Researcher: The target is 50S ribosomal protein L29 from Planctomycetota: MSIQNNHELAVTRKKLRLLEERVATLKGQSAADPHVRALTLRSLKSLVNQLREEIARYTAGMGARSTG

The starting binder is a nanobody, numbered sequentially along its chain: QVQLVESGGGSVQAGGSLRLSCVASGDTLSILIMGWFRQAPGKEREGVAALMTILETTYYADSVKGRFTVSLDNAKNTVYLQMNSLKPEDTALYYCAARAGLINPRDLVDNANYWGQGTQVTVSA

Co-folded model of the target and the binder:
Amino acid sequence: MSIQNNHELAVTRKKLRLLEERVATLKGQSAADPHVRALTLRSLKSLVNQLREEIARYTAGMGARSTG
Amino acid sequence: QVQLVESGGGSVQAGGSLRLSCVASGDTLSILIMGWFRQAPGKEREGVAALMTILETTYYADSVKGRFTVSLDNAKNTVYLQMNSLKPEDTALYYCAARAGLINPRDLVDNANYWGQGTQVTVSA
Repeated sequence: MSIQNNHELAVTRKKLRLLEERVATLKGQSAADPHVRALTLRSLKSLVNQLREEIARYTAGMGARSTG
Repeated sequence: QVQLVESGGGSVQAGGSLRLSCVASGDTLSILIMGWFRQAPGKEREGVAALMTILETTYYADSVKGRFTVSLDNAKNTVYLQMNSLKPEDTALYYCAARAGLINPRDLVDNANYWGQGTQVTVSA
């Protein structure tokens, strides 16, 4: 999945914010099942990293055009 | 840990509509995918539809695409299945299901580990 325009960028940033909020909430709570929490955090962090990379790729293209 | 309670089943004539609801309670923050299965008498249980609870990406079985819609109300911890253009072959016991720690809704099909008790849907010709 890659970002093609500013609308998709805004949608992706919103998704990233929602994921980051869930990661923070999960880290701040005690877990009834630590193994499930660890799996959940690993999955969410992997997705966070994917979206951050997609945003960085798109915005680096914008920056290159601006400075170029 | 996680409890799932379905409602909204019933009887309807072919071509009709029903909306199923599933309320999740307990340790729901680890639940990233939720969805619906069904089992008709004498058949294996099959996945129907699923969604990722944060991004709301979806999966549908081919037999229900275009007719069924899965959706989420995060404020109520409730997932819905809107069933339109119902056919007699949709008659089944419908189960809500969930999986902690996985993010691809398609993975619910083989990996569900929380189940509701089911709600009956009967579609008469």

Modeller: Every structure and outcome here comes from computational prediction, with no measurement behind it.

Researcher: How does L55P, in the binder's CDR2, affect the favourability of binding?

Modeller: Predicted favourability drops sharply. The leucine rests against the target's K15, L19 and L47, and with proline there is no reliable pose. Proline shortens the side chain and constrains the backbone, and either could be responsible. The starting design remains the current lead.

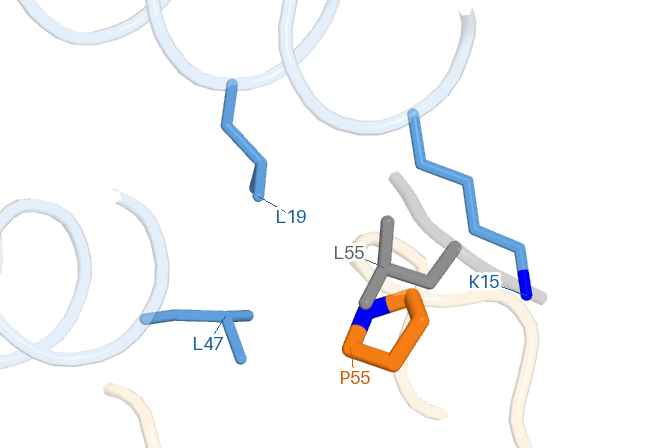
L55P laid onto the earlier pose, with the old side chain gray, the new one orange and target residues K15, L19 and L47 blue. Dashes in these pictures mark polar contacts in a single prediction; only those that persist from model to model count as bonds in the text.

Researcher: Does L29S, in CDR1, make the binder stick better?

Modeller: No, predicted binding is worse. Serine keeps the backbone hydrogen bond to the target's R22 and adds a hydrogen bond to Q29, but gives up leucine's packing against R22 and L26. The polar contact apparently cannot make up for that.

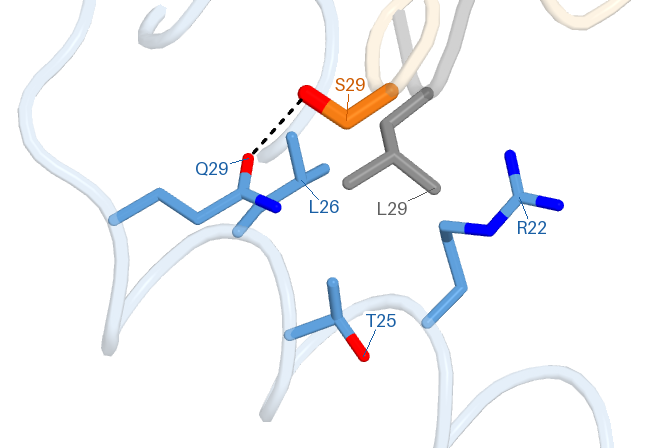
L29S with target residues R22, T25, L26 and Q29.

Researcher: Is G101L+I103L, in CDR3, a gain-of-affinity variant?

Modeller: No, predicted affinity falls steeply. In the current lead, G101 hydrogen-bonds through its backbone to the target's S43, while I103 lies against S43 and L47. The variant cannot be placed with confidence, and neither change can be singled out.

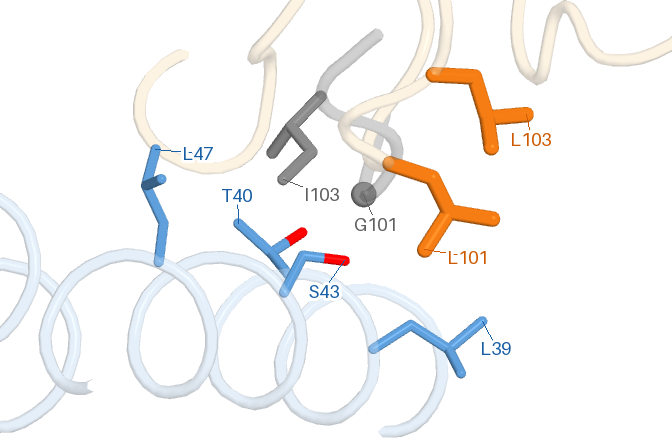
G101L+I103L with target residues L39, T40, S43 and L47.

Researcher: Up, down or flat: what does L55A do to binding?

Modeller: Far down in the prediction, again without a dependable pose. Alanine lacks proline's backbone constraint, so losing leucine's contact with the target's K15, L19 and L47 seems damaging enough by itself.

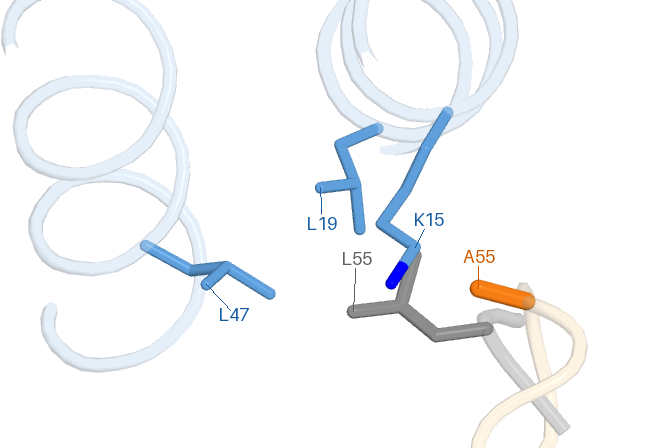
L55A with target residues K15, L19 and L47.

Researcher: How does G101Y+N111D, both in CDR3, fare against the current lead?

Modeller: It is predicted to fare better and becomes the current lead. Position 101 trades its backbone bond to the target's S43 for tyrosine packing against L39. Position 111 makes no lasting contact before or after.

Elsewhere, the binder's D27 gains a salt bridge to R37, M52 reaches L47, and the L55 backbone bonds to K15, while S30 leaves T40 and I103 leaves L47. An aromatic ring covering a leucine is a plausible benefit, but the two changes arrive together and share the credit.

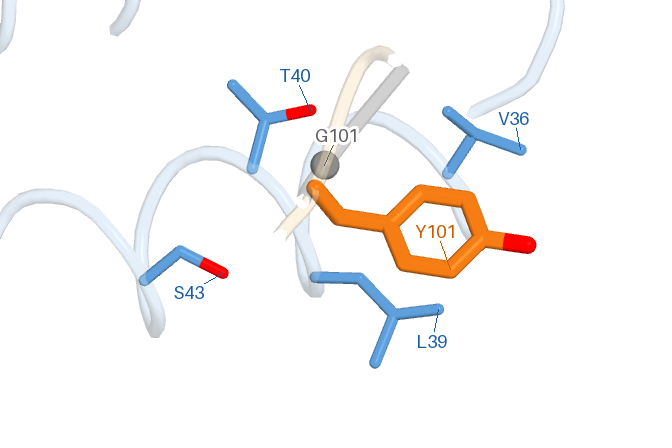
G101Y with target residues V36, L39, T40 and S43.

Researcher: How does L55Y+Y101I alter the interaction?

Modeller: The modelled interaction is diminished. Y55 touches the target's K15 and L19, but lacks leucine's contact with L47 and backbone bond to K15. I101 still meets L39. The binder's L29 also stops packing against R22, and M52 against L47. The larger ring at 55 may fit poorly, though the change at 101 could contribute.

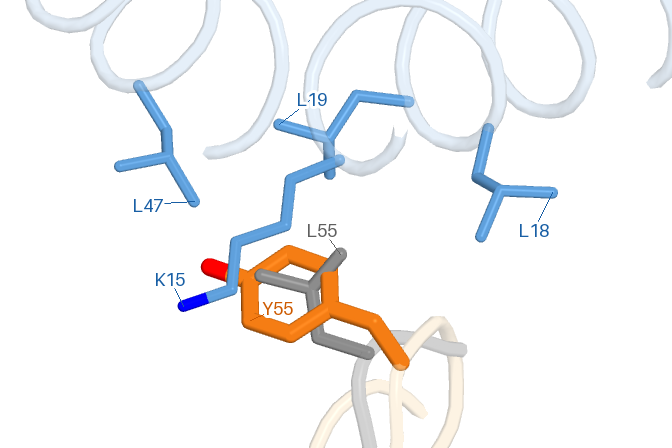
L55Y with target residues K15, L18, L19 and L47, the old binder laid onto the new pose.

Researcher: What happens to the favourability of binding with D27T+L29A, in CDR1?

Modeller: It goes down heavily in the prediction. Threonine loses the salt bridge to the target's R37, and alanine keeps the backbone bond to R22 without packing against it. The binder's I31 gains a backbone bond to R22, evidently too little to compensate. Either loss could matter.

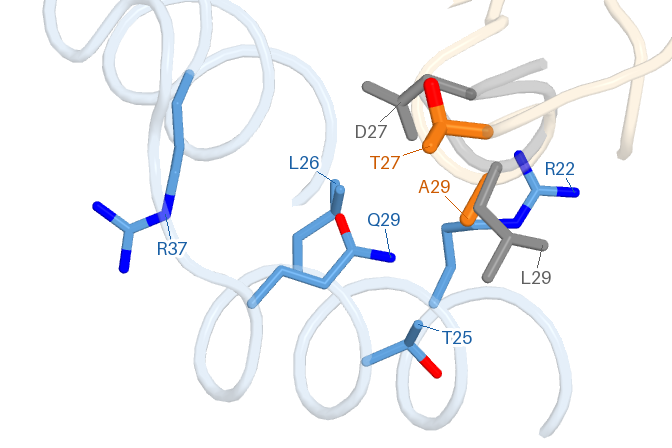
D27T+L29A with target residues R22, T25, L26, Q29 and R37.

Researcher: Does D110Q, in CDR3, help the binder stick?

Modeller: No, predicted binding stays roughly where it is. Neither residue holds a contact with the target, which probably explains why removing the charge matters so little. The current lead keeps D110.

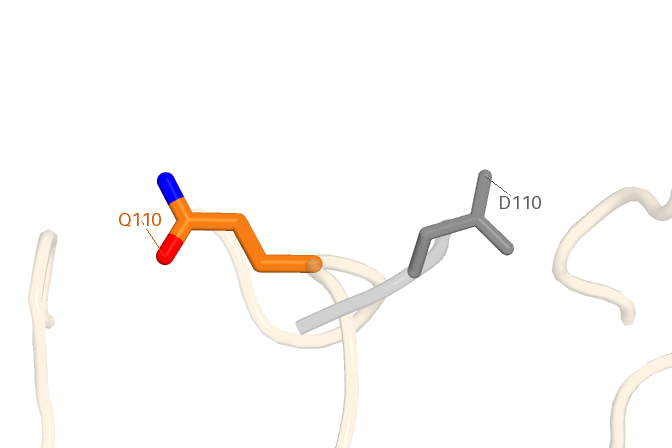
D110Q, the old binder laid onto the new pose, with no target residue close enough to draw.

Researcher: Does I54E, in CDR2, gain affinity?

Modeller: No, it greatly reduces predicted affinity. Like isoleucine, glutamate lies against the target's L19 and R22, and it adds a salt bridge to R22. The binder's I31 gains a backbone bond to R22, while L55 loses its own to K15. Putting a charge beside the hydrophobic L19 probably costs more than the salt bridge returns.

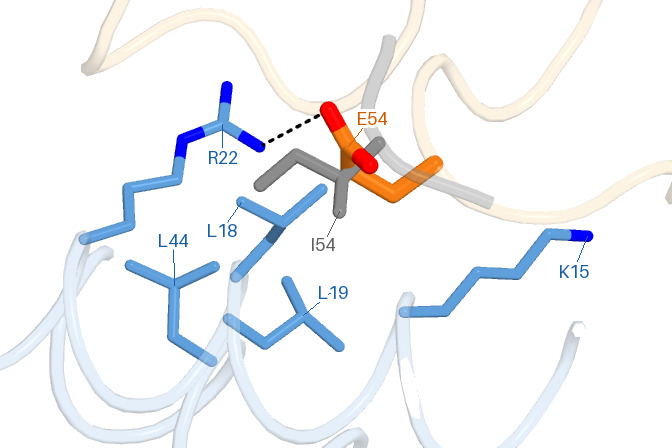
I54E with target residues K15, L18, L19, R22 and L44.

Researcher: Is binding up, down or flat with L29A+L32M, in CDR1?

Modeller: Down by a wide margin, as modelled. A29 keeps the backbone bond to the target's R22, but packs against L26 instead of R22. M32 retains leucine's contacts with T40 and L44 and adds S43. The binder's I31 bonds to R22, while D27 loses R37 and M52 loses L47. Shortening residue 29 is again a suspect, but methionine's effect cannot be separated from it.

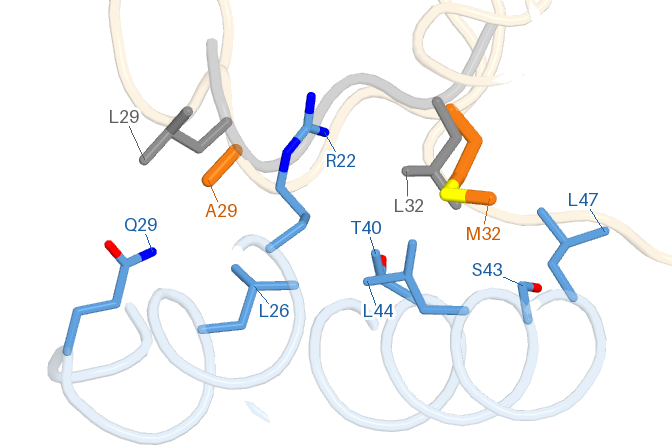
L29A+L32M with target residues R22, L26, Q29, T40, S43, L44 and L47.

Researcher: How does L29S+Y101G compare with the current lead?

Modeller: It is predicted to fare much worse. Serine again swaps packing on the target's R22 for a hydrogen bond to Q29. Glycine gives up L39 and makes backbone bonds to T40 and S43. The binder's S30 and I103 recover their original contacts, and those gained by D27, M52 and L55 disappear. D111 is still present, which suggests that the earlier rearrangement depends on tyrosine, though L29S clouds the comparison.

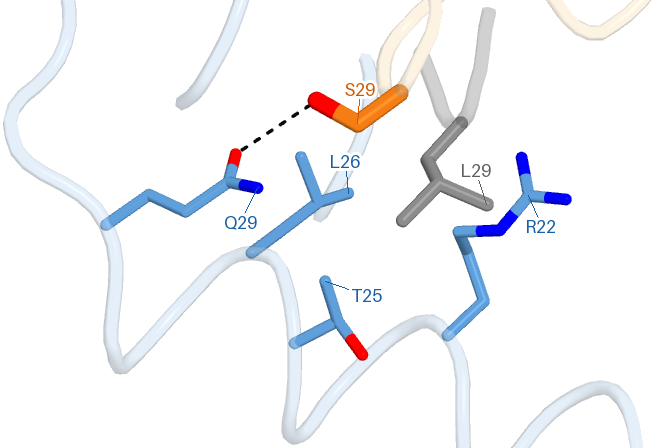
L29S with target residues R22, T25, L26 and Q29.

Researcher: What does L102K, in CDR3, do to the interaction?

Modeller: The predicted interaction weakens. Leucine bonds through its backbone to the target's S43 and packs against S43 and L47, whereas lysine keeps no stable contact. The binder's I103 picks up L47 as M52 loses it. A flexible, charged side chain seems ill suited to this largely nonpolar patch.

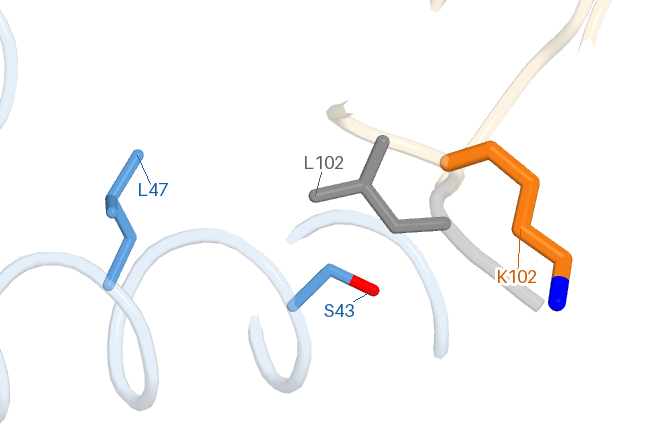
L102K with target residues S43 and L47.

Researcher: How is the favourability of binding affected by D27Y+Y101I?

Modeller: It falls a long way in the prediction. The current lead uses these positions to pair with the target's R37 and cover L39. The variant has no trustworthy pose, so its contacts cannot tell us which change is responsible.

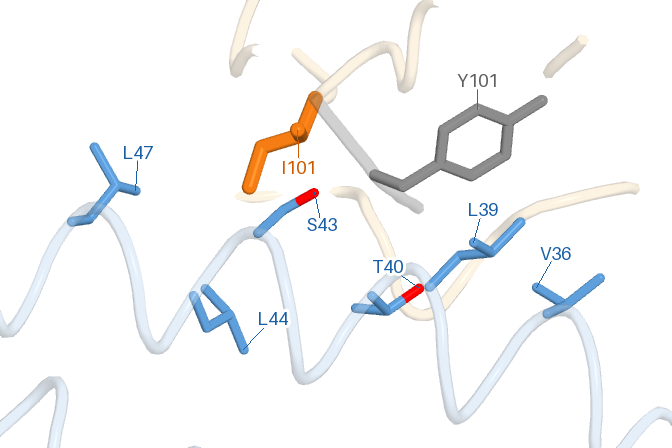
Y101I with target residues V36, L39, T40, S43, L44 and L47.

Researcher: Does L102I make the binder stick better?

Modeller: Yes, predicted binding improves, and this becomes the current lead. Isoleucine keeps the backbone bond to the target's S43 and the packing against S43 and L47. Branching nearer the backbone may steady the loop, but the contacts do not explain the gain. The binder's D27 even loses its salt bridge to R37, so that pairing looks dispensable.

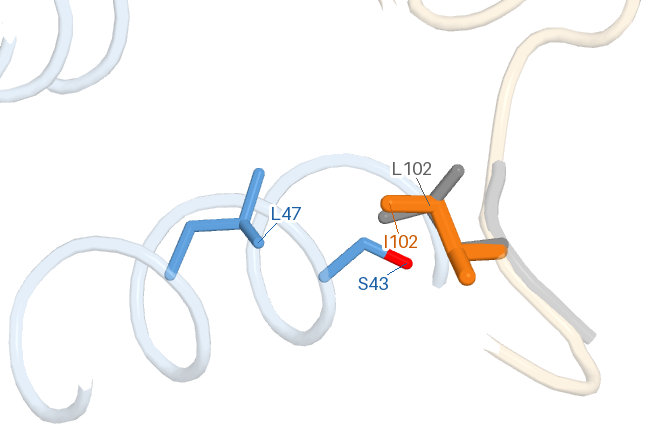
L102I with target residues S43 and L47.

Researcher: Is I54P a gain-of-affinity change?

Modeller: No, predicted affinity is far lower. Proline keeps the target's L19 but touches L47 in place of R22. Meanwhile the binder's Q1 meets A32, D27 regains R37 and I31 bonds to R22. These additions apparently fail to offset the loss of isoleucine's shape or the constraint on the backbone.

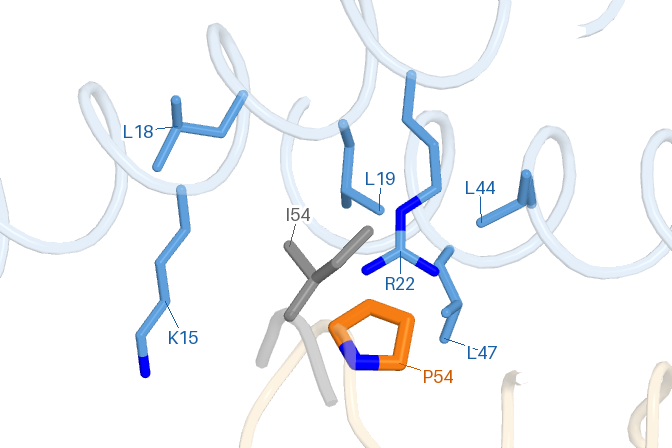
I54P with target residues K15, L18, L19, R22, L44 and L47.

Researcher: Up, down or flat for A100V, in CDR3?

Modeller: Up, according to the prediction, making it the current lead. Both residues form a backbone hydrogen bond to the target's T40, and the binder's I102 now loses contact with L47. No new contact accounts for the improvement, though valine might help hold the loop in a useful shape.

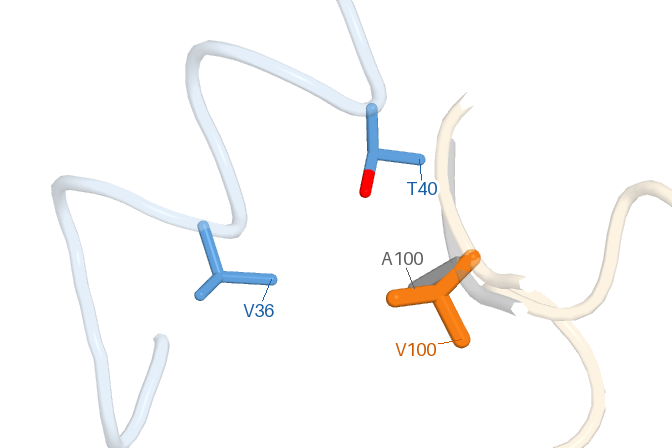
A100V with target residues V36 and T40.

Researcher: How does L29E fare against the current lead?

Modeller: About equally in the prediction, so the leucine stays. Glutamate preserves both the backbone bond and the packing with the target's R22, and adds a salt bridge for no clear benefit. Alongside serine and alanine, this suggests that position 29 needs enough length to lie along the arginine, and can tolerate a charged tip.

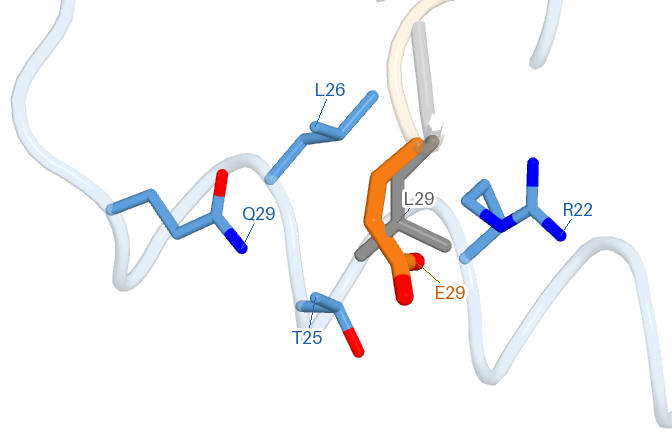
L29E with target residues R22, T25, L26 and Q29.

Researcher: How does L55D alter the interaction?

Modeller: The modelled interaction is greatly diminished. Aspartate touches the target's K15 and forms a salt bridge with it, but loses the backbone bond to K15 and the packing against L19 and L47. The binder's L29 also stops packing against R22, and I102 against S43. Charge pairing seems a poor substitute for hydrophobic contact here.

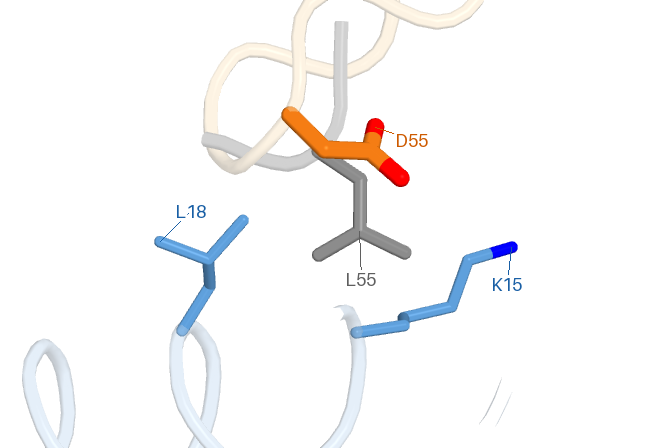
L55D with target residues K15 and L18, the old binder laid onto the new pose.

Researcher: Which design is best overall?

Modeller: The one carrying A100V+G101Y+L102I+N111D. It has a confidently modelled interface and is predicted to bind far better than the start: QVQLVESGGGSVQAGGSLRLSCVASGDTLSILIMGWFRQAPGKEREGVAALMTILETTYYADSVKGRFTVSLDNAKNTVYLQMNSLKPEDTALYYCAARVYIINPRDLVDDANYWGQGTQVTVSA

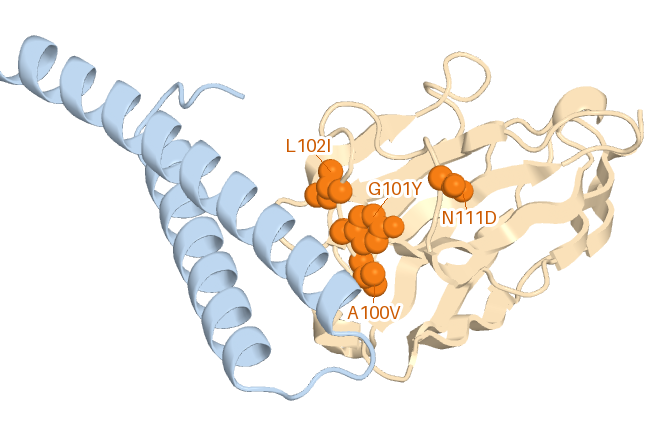
The whole final complex, with the target pale blue, the binder pale orange and side chains that differ from the start as orange spheres.

Researcher: What does this target want from a binder?

Modeller: The predictions favour nonpolar side chains against its helices, supported by backbone hydrogen bonds. In CDR2, they favour the binder's I54 against the target's L19 and R22, and L55 against L19 and L47 with a backbone bond to K15. In CDR1, position 29 does best with a side chain long enough to pack on R22, either leucine or glutamate. L32 covers T40 and L44, though it is never changed alone.

In CDR3, they favour the binder's V100 and I102, both branched near the backbone and bonded through it to T40 and S43 respectively. Between them, Y101 covers L39, although its gain comes together with N111D.

They argue against proline or acidic residues at 54 and 55, small residues at 29 and 55, and lysine at 102. A new salt bridge to K15 or R22 brings no predicted gain, and the one to R37 can be lost. The predictions favour preserving the packing over adding charge pairs.